User: The target is a DUF7344 domain-containing protein from Halostella: MTVRNALHAGVRDIPGERTMDELFDVLSHRYRRHALVALRNRDGPTALADLAVDVAERETDEPSDENLKELAREIEISLYHVHVPKLADAEFVEFDRDRNTVRIHDGTTQSV

The starting nanobody, numbered sequentially along its chain, is: QVQLVESGGGLVQPGGSLRLSCAASGSLSSLHLVGWYRQAPGEQRESVASMLDPGITIYADSVKGRFTISRDNAKNTVALQMNSLKPEDTAVYYCHALDDVRGRRYDYWGQGTQVTVSS

Here is the predicted structure of the unmutated complex.
């Protein structure tokens, strides 16, 4: 499943379109990949804090409750400030800043 | 850990089809991003198609509608179906896989398979 607007690689004279290299860079960070996988397994908007827990669970094989909570808090901060904005700018997700929720972008299934 | 071996390259006329296959020595079900890159002589390696588990796919505009990436974790393979081939598709095609284990990134590359589209 792909986002149509996200696949205009190599078209550099059209304003606002992203190249394949730019989209790959967005997917190059493990938190962004883990977030997308977690969101694909959910129906509808997901609270950022819950998404952070899902991502944190992929970072460790032997979580304790306290260690996972601490890691999830750190990941939530980076999701809010860095990773979710990058994913939203690339149209992989929609970020509702008022509700602090994230969901998969509706257009990802038609760009194959 | 994971070793990738491509096959299926060859010489084909414009408008023809090829199917590339990438066999992995380890389990692809643990890999989050798989894809195909290509490099023509004198050019930089470029991404052609990528698939994020569970099935988010990205295609370069130049191949969209003609190429299809797929993975079969039971057979431990990644494939690229290439239809309506053009001379511009001539390149060495590389299988790529990316995994993250305990915060460490691992990139795996195959040796490449030549695709030549020519009369």
């Amino acid at each position: 499943m792909t986002v149509r607007n996200a696949l205009h690689a190599g078209v550099r004279d059209i304003p606002g379109e992203r190249t394949m290299d730019e989209l790959f860079d967005v997917l190059s960070h493990r938190y962004r990949r883990h977030a997308l996988v977690a969101l694909r397994n959910r129906d509808g908007p997901t609270a950022l804090a819950d998404l952070a827990v899902d991502v944190a669970e992929r970072e460790t094989d032997e979580p304790s409750d306290e260690n996972l909570k601490e890691l999830a808090r750190e990941i939530e901060i980076s999701l809010y400030h860095v990773h979710v904005p990058k994913l939203a700018d690339a149209e992989f997700v929609e970020f509702d800043r008022d509700r602090n929720t994230v969901r998969i972008h509706d257009g990802t299934t038609q760009s194959v | 850990q994971v070793q990738l071996v491509e096959s299926g390259g060859g010489l084909v006329q414009p408008g023809g089809s090829l199917r590339l296959s990438c066999a992995a020595s380890g389990s692809l079900s643990s890999l989050h991003l798989v894809g195909w890159y290509r490099q023509a002589p004198g050019e930089q390696r470029e991404s052609v198609a990528s698939m994020l588990d569970p099935g988010i796919t990205i295609y370069a505009d130049s191949v969209k509608g003609r190429f299809t990436i797929s993975r079969d974790n039971a057979k431990n393979t990644v494939a690229l179906q290439m239809n309506s081939l053009k001379p511009e598709d001539t390149a060495v095609y590389y299988c790529h896989a990316l995994d993250d284990v305990r915060g460490r990134r691992y990139d795996y590359w195959g040796q490449g398979t030549q695709v030549t589209v020519s009369s």

How does it sit?

Expert: In CDR2, Ile58 rests against target Met20, Leu23, Leu27 and Phe92, while binder Leu52, Pro54 and Ile56 cover target Arg33, Leu36, Val37 and Arg40. Binder Leu33 and Tyr37 meet target Phe24, and CDR3 forms salt bridges to target Arg33 and Asp61. All structures and outcomes here are computed, not measured.

User: Binder Tyr59 grazes target Met20, and binder Asp100 pairs with target Arg33. With phenylalanine in place of Tyr59 and valine in place of Asp100, do we lose affinity?

Expert: Yes, predicted affinity falls sharply, and no reliable pose emerges. Losing the salt bridge is a plausible cause, though the edits are not separated.

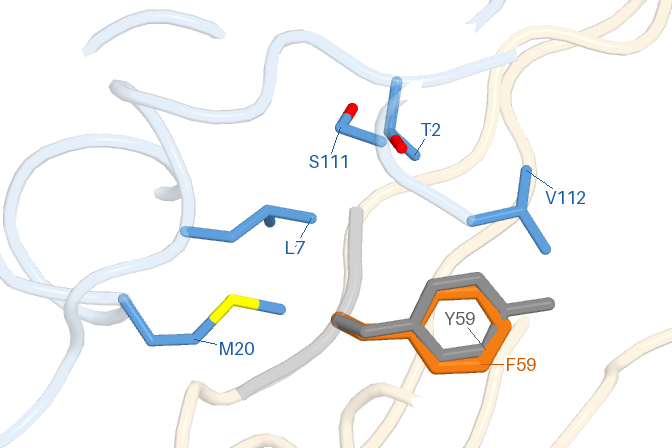
Phenylalanine (orange) in place of Tyr59 (gray), overlaid on the earlier pose near target Met20 and Val112 (blue). In every panel, a dashed line is a polar contact in that particular model; the discussion ignores those that don't recur across predictions.

User: Pro54 touches target Val37 and Arg40, and Ile58 the target's Leu23 patch. Is glutamate in place of Pro54, with tyrosine in place of Ile58, worth it?

Expert: Probably not; binding is predicted to fall. The placement is uncertain, but tyrosine may crowd that hydrophobic patch.

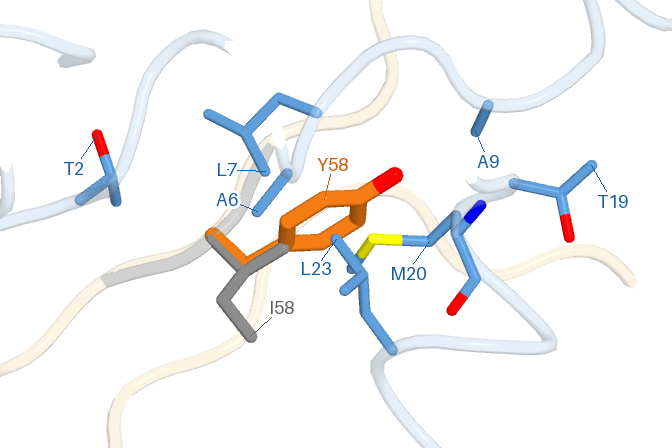
Tyrosine in place of Ile58, overlaid on the earlier pose near target Met20 and Leu23.

User: Ser30 has no steady partner, and Leu98 grazes target Arg33. How would arginine in place of Ser30 and methionine in place of Leu98 change engagement?

Expert: They strengthen predicted engagement and enter the working design. The binder shifts, Met98 reaches target Phe24 and Ser28, and binder Asp99 pairs with target Arg30. The new arginine finds no steady partner, so methionine's flexible reach seems the likelier explanation.

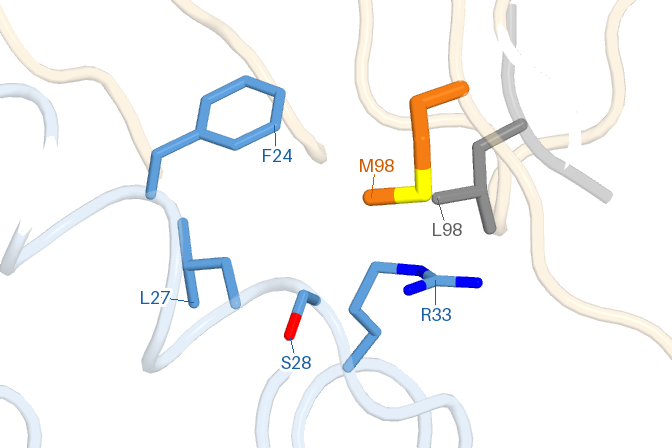
Methionine in place of Leu98, near target Phe24 and Ser28.

User: Leu31 touches target Arg33, His34 and Val37, while Arg102 now lacks a steady contact. With aspartate in place of Leu31 and glycine in place of Arg102, do we lose affinity?

Expert: Yes, predicted affinity falls, although Asp31 pairs with target Arg30 and Arg58. The contacts do not explain this; glycine might loosen CDR3.

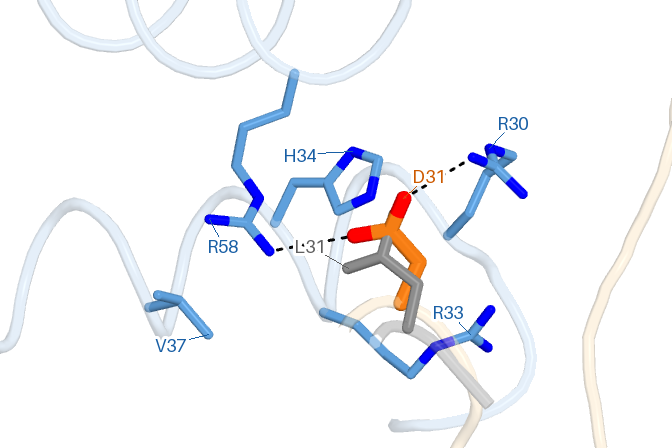
Aspartate in place of Leu31, near target Arg30, His34 and Arg58.

User: Ile56 rests on target Leu36, and Tyr59 grazes target Met20. Is lysine in place of Ile56, with isoleucine in place of Tyr59, worth it?

Expert: Probably not; predicted binding drops steeply, with no dependable pose. A charge may sit poorly between target Leu36 and Arg40.

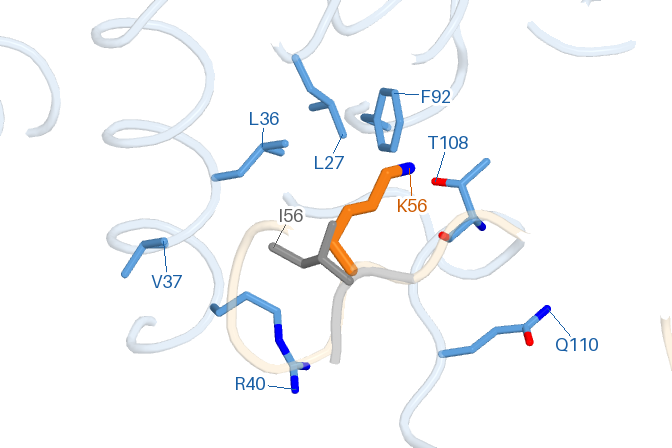
Lysine in place of Ile56, overlaid on the earlier pose near target Leu36 and Arg40.

User: Asp53 has no steady partner, and Ile58 covers target Met20, Leu23 and Leu27. How would tyrosine in place of Asp53 and threonine in place of Ile58 change engagement?

Expert: They weaken modelled engagement. Tyr53 gains target Leu36, Val37 and Arg40, but the smaller Thr58 loses target Leu27, and binder Asp99 loses its salt bridges as the pose shifts. Those losses probably dominate.

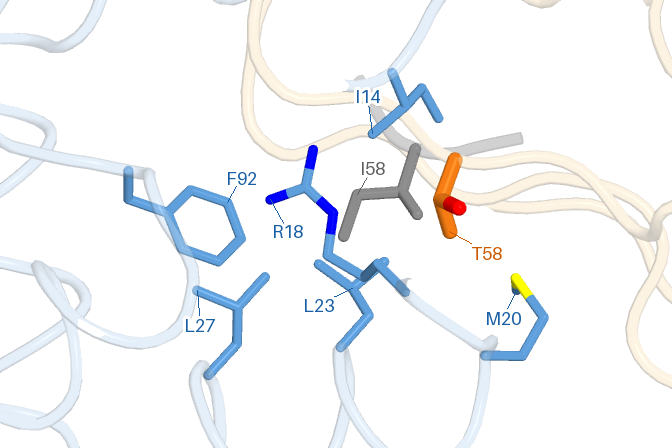
Threonine in place of Ile58, near target Met20, Leu23 and Leu27.

User: Binder Arg30 is unpartnered, Leu31 touches target His34 and Val37, and Pro54 grazes target Arg40. With leucine in place of Arg30, tyrosine in place of Leu31 and serine in place of Pro54, do we lose affinity?

Expert: Yes, a large loss is predicted. Without a trustworthy pose, the cause stays unclear.

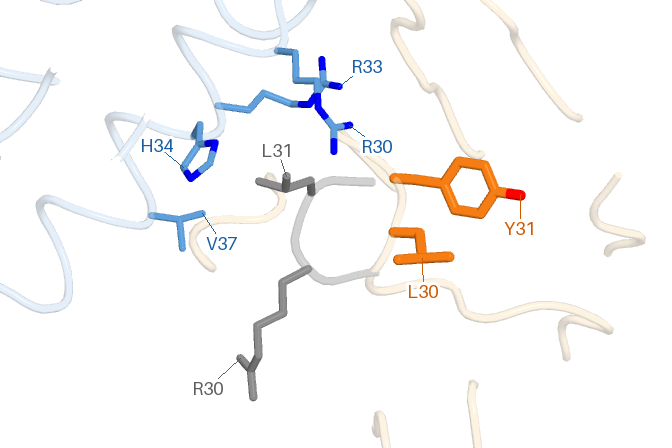
Tyrosine in place of Leu31 and leucine in place of Arg30, overlaid on the earlier pose near target His34 and Val37.

User: Leu31 keeps those contacts, Thr57 grazes the target's tail, and Asp99 pairs with target Arg30 and Arg33. Are aspartate in place of Leu31, alanine in place of Thr57 and asparagine in place of Asp99 worth it?

Expert: Probably, yes. A gain in binding is predicted, and all three carry forward. Asp31 pairs with target Arg30 and hydrogen-bonds to target His34, while Asn99 hydrogen-bonds to both arginines. Moving the negative charge to CDR1 may suit this basic surface.

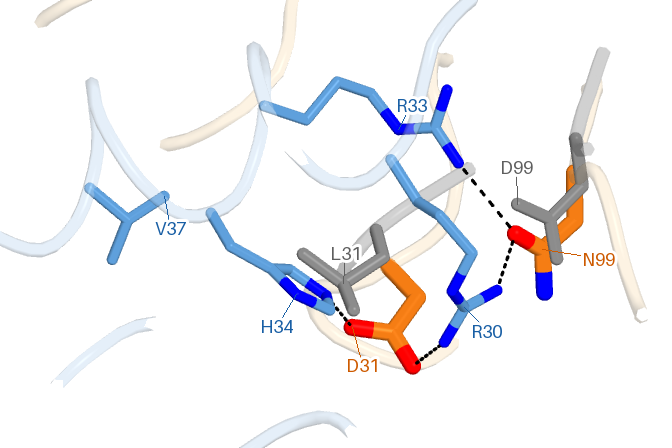
Aspartate in place of Leu31 and asparagine in place of Asp99, near target Arg30, Arg33 and His34.

User: Ile56 touches target Leu36 and Arg40, and Tyr59 brushes target Met20. How would tryptophan in place of Ile56 and arginine in place of Tyr59 change engagement?

Expert: They weaken predicted engagement. Trp56 adds target Ile104 and Arg59 pairs with target Asp13 in a shifted pose, so the contacts leave the loss unexplained.

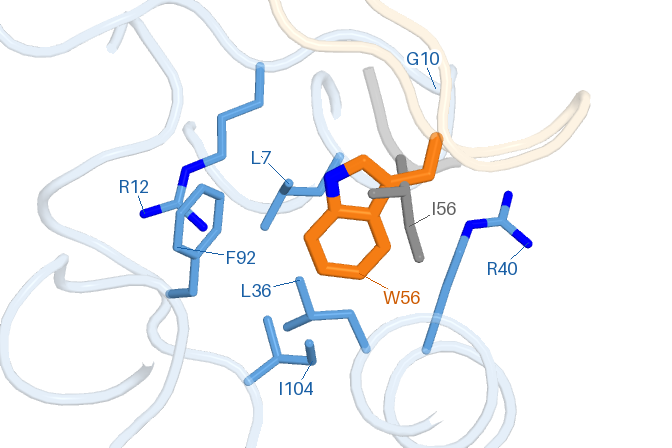
Tryptophan in place of Ile56, near target Leu36, Arg40 and Ile104.

User: Binder Arg30 lies near target Arg58, and Gly55 grazes target Arg40 and Ser111. With serine in place of Arg30 and aspartate in place of Gly55, do we lose affinity?

Expert: Yes, computed affinity falls sharply. Both new residues make only glancing contact, and binder Asp31 loses its hydrogen bond to target His34. Either edit could unseat the loops.

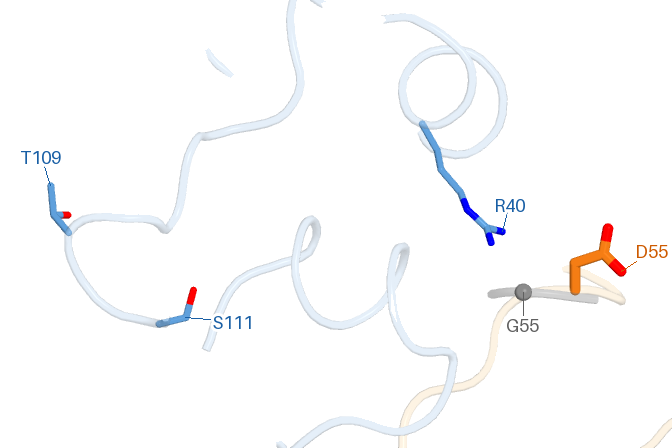
Aspartate in place of Gly55, near target Arg40 and Ser111.

User: Leu52 touches target Arg33 and Val37, and His96 meets target Phe24. Is valine in place of Leu52, with leucine in place of His96, worth it?

Expert: Probably, yes. Predicted binding improves, and both join the working design. Val52 touches target Leu27 and Arg33, while binder Leu96 and now Ser50 meet target Phe24. A snugger hydrophobic fit is the likely reason.

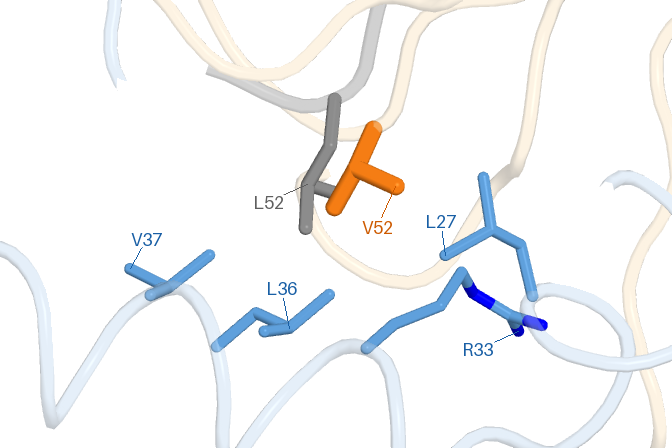
Valine in place of Leu52, near target Leu27 and Arg33.

User: Leu33 covers target Phe24, Leu27 and Arg33, Gly55 shares a backbone hydrogen bond with target Gln110, and Ile58 fills its patch. How would phenylalanine in place of Leu33, arginine in place of Gly55 and leucine in place of Ile58 change engagement?

Expert: They greatly weaken modelled engagement. Phe33 keeps the same partners, but the pose shifts, Arg55 meets target Arg40, and Leu58 leaves the patch for target Phe24. Repulsion and lost packing may both contribute.

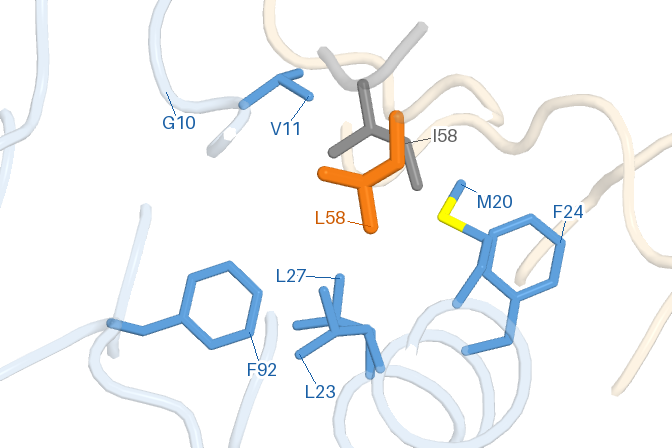
Leucine in place of Ile58, near target Leu23, Phe24 and Phe92.

User: Binder Arg30 now contacts target Arg58 and pairs with target Asp61, and Tyr59 grazes target Met20. With lysine in place of Arg30 and isoleucine in place of Tyr59, do we lose affinity?

Expert: No, predicted affinity is about the same, and the working design stays unchanged. Lys30 lies against target Arg58 without the salt bridge, and Ile59 still grazes target Met20. That bridge seems dispensable.

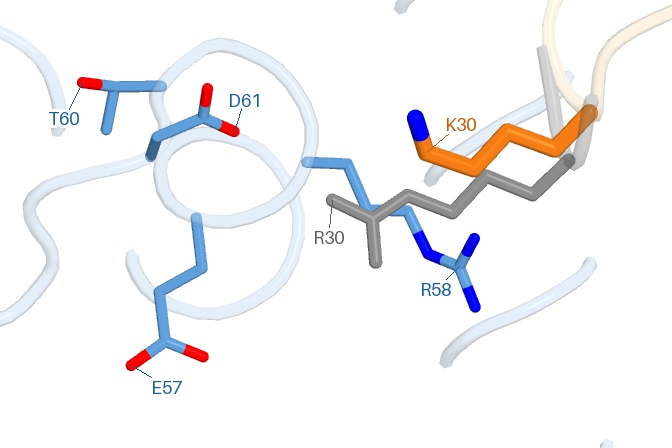
Lysine in place of binder Arg30, near target Arg58 and Asp61.

User: Val52 and Ile58 both touch target Leu27. Is proline in place of Val52, with tyrosine in place of Ile58, worth it?

Expert: Probably not; predicted binding falls steeply, with no settled pose. Proline may distort CDR2, and tyrosine may again be too bulky.

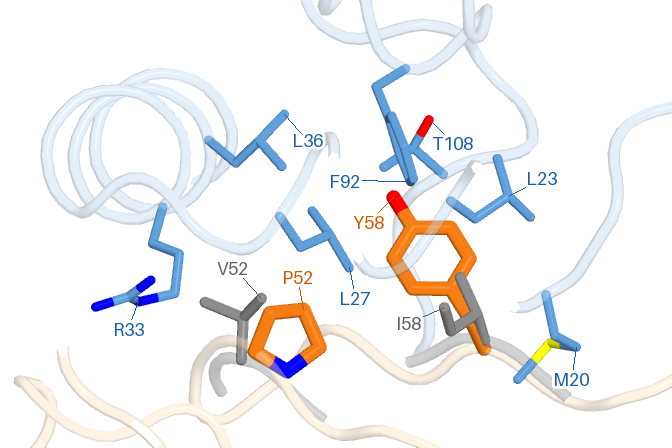
Tyrosine in place of Ile58 and proline in place of Val52, overlaid on the earlier pose near target Leu27 and Phe92.

User: Leu33 covers target Phe24, Asp53 grazes target Val37, and Gly55 bonds to target Gln110. How would asparagine in place of both Leu33 and Asp53, and alanine in place of Gly55, change engagement?

Expert: Predicted engagement is much weaker, and placement is unreliable. A polar residue at 33 may forfeit hydrophobic packing.

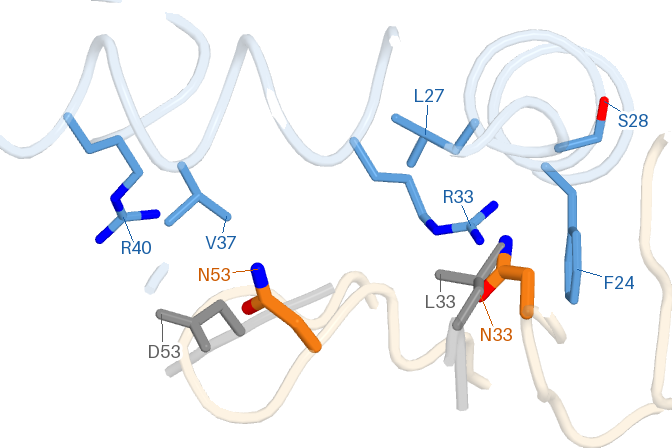
Asparagine in place of Leu33 and Asp53, near target Phe24, Leu27 and Val37.

User: From those same contacts, with proline in place of Leu33, histidine in place of Asp53 and lysine in place of Gly55, do we lose affinity?

Expert: Yes, expected affinity drops heavily, again without a credible pose. Adding proline or removing glycine could disturb the backbone.

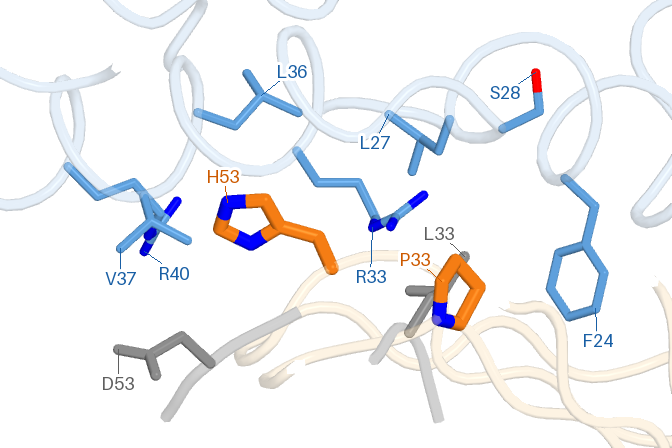
Proline in place of Leu33 and histidine in place of Asp53, near target Phe24 and Val37.

User: Binder Arg30 reaches target Arg58 and Asp61, and Val52 touches target Leu27 and Arg33. Is serine in place of Arg30, with leucine in place of Val52, worth it?

Expert: Probably not; a large fall in binding is predicted. Ser30 hydrogen-bonds to target Arg58, but Leu52 misses target Leu27 and binder Asp31 loses its salt bridge. The shifted pose probably fits less well.

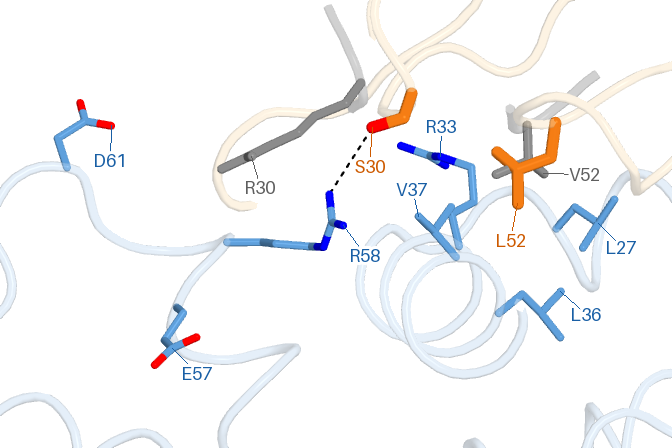
Leucine in place of Val52 and serine in place of Arg30, near target Leu27 and Arg58.

User: Asp53 and Tyr59 only brush the target, while Ile58 fills its patch. How would tyrosine in place of Asp53, phenylalanine in place of Ile58 and methionine in place of Tyr59 change engagement?

Expert: They weaken computed engagement greatly. Tyr53 and Met59 remain peripheral, while Phe58 trades target Met20 and Leu23 for Leu7. Its ring may push the binder aside.

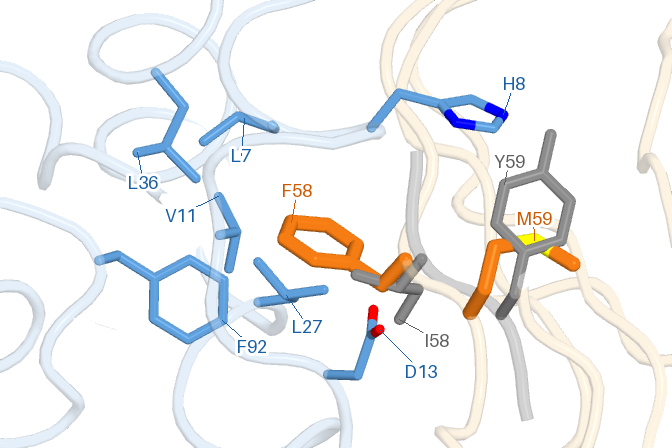
Phenylalanine in place of Ile58 and methionine in place of Tyr59, near target Leu7, Leu27 and Phe92.

User: His32 grazes target Arg33, Ile56 covers target Leu36 and Val37, and Arg105 touches target Phe24. With glutamine in place of His32, asparagine in place of Ile56 and leucine in place of Arg105, do we lose affinity?

Expert: Yes, predicted affinity falls sharply, and no clear pose remains. Lost hydrophobic contact at 56 is one possible cause.

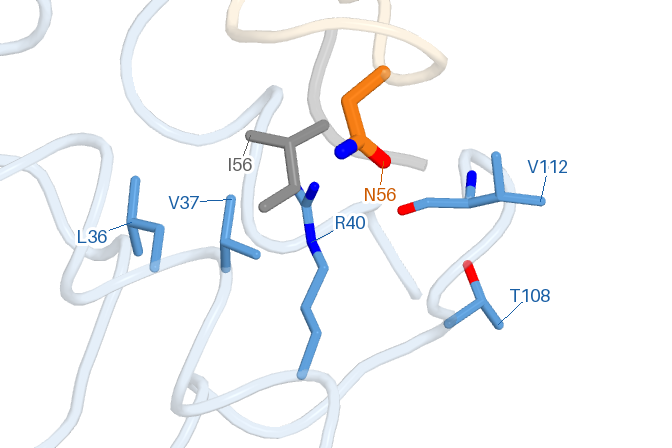
Asparagine in place of Ile56, near target Leu36 and Val37.

User: Which design comes out best?

Expert: The working design from round eleven: QVQLVESGGGLVQPGGSLRLSCAASGSLSRDHLVGWYRQAPGEQRESVASMVDPGIAIYADSVKGRFTISRDNAKNTVALQMNSLKPEDTAVYYCLAMNDVRGRRYDYWGQGTQVTVSS

It carries Arg30, Asp31, Val52, Ala57, Leu96, Met98 and Asn99. It is predicted to bind far better than the start, with moderate confidence in the interface.

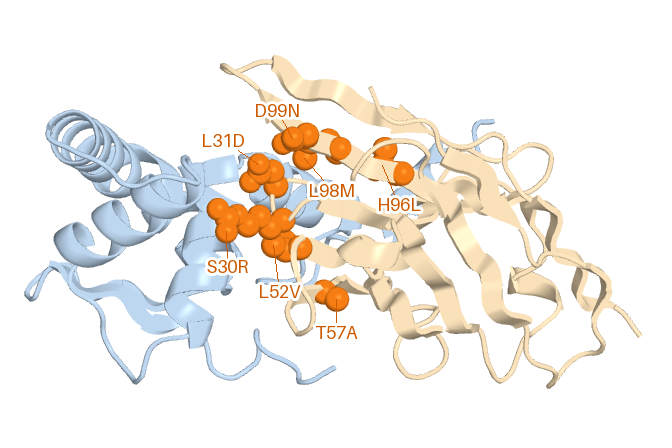
The final complex, with the target pale blue, the binder pale orange and changed side chains as orange spheres.

User: What does this target want from a binder?

Expert: The predictions favor a hydrophobic center of moderately sized side chains: binder Leu33, Leu96 and Met98 around target Phe24, binder Val52 and Ile58 on the target's Leu27 patch, and binder Ile56 over target Leu36 and Val37. Beside it, they favor acidic or polar binder residues, Asp31, Asn99 and Asp100, facing target Arg30, Arg33 and His34. They also favor a long basic side chain at binder position 30 and glycine at 55.

Because every round combines edits, individual roles are inferences. Still, the predictions argue against aromatic rings or threonine at binder position 58, polar or bulky residues at 56, proline at 33 or 52, and adding peripheral contacts at the cost of displacing the hydrophobic center.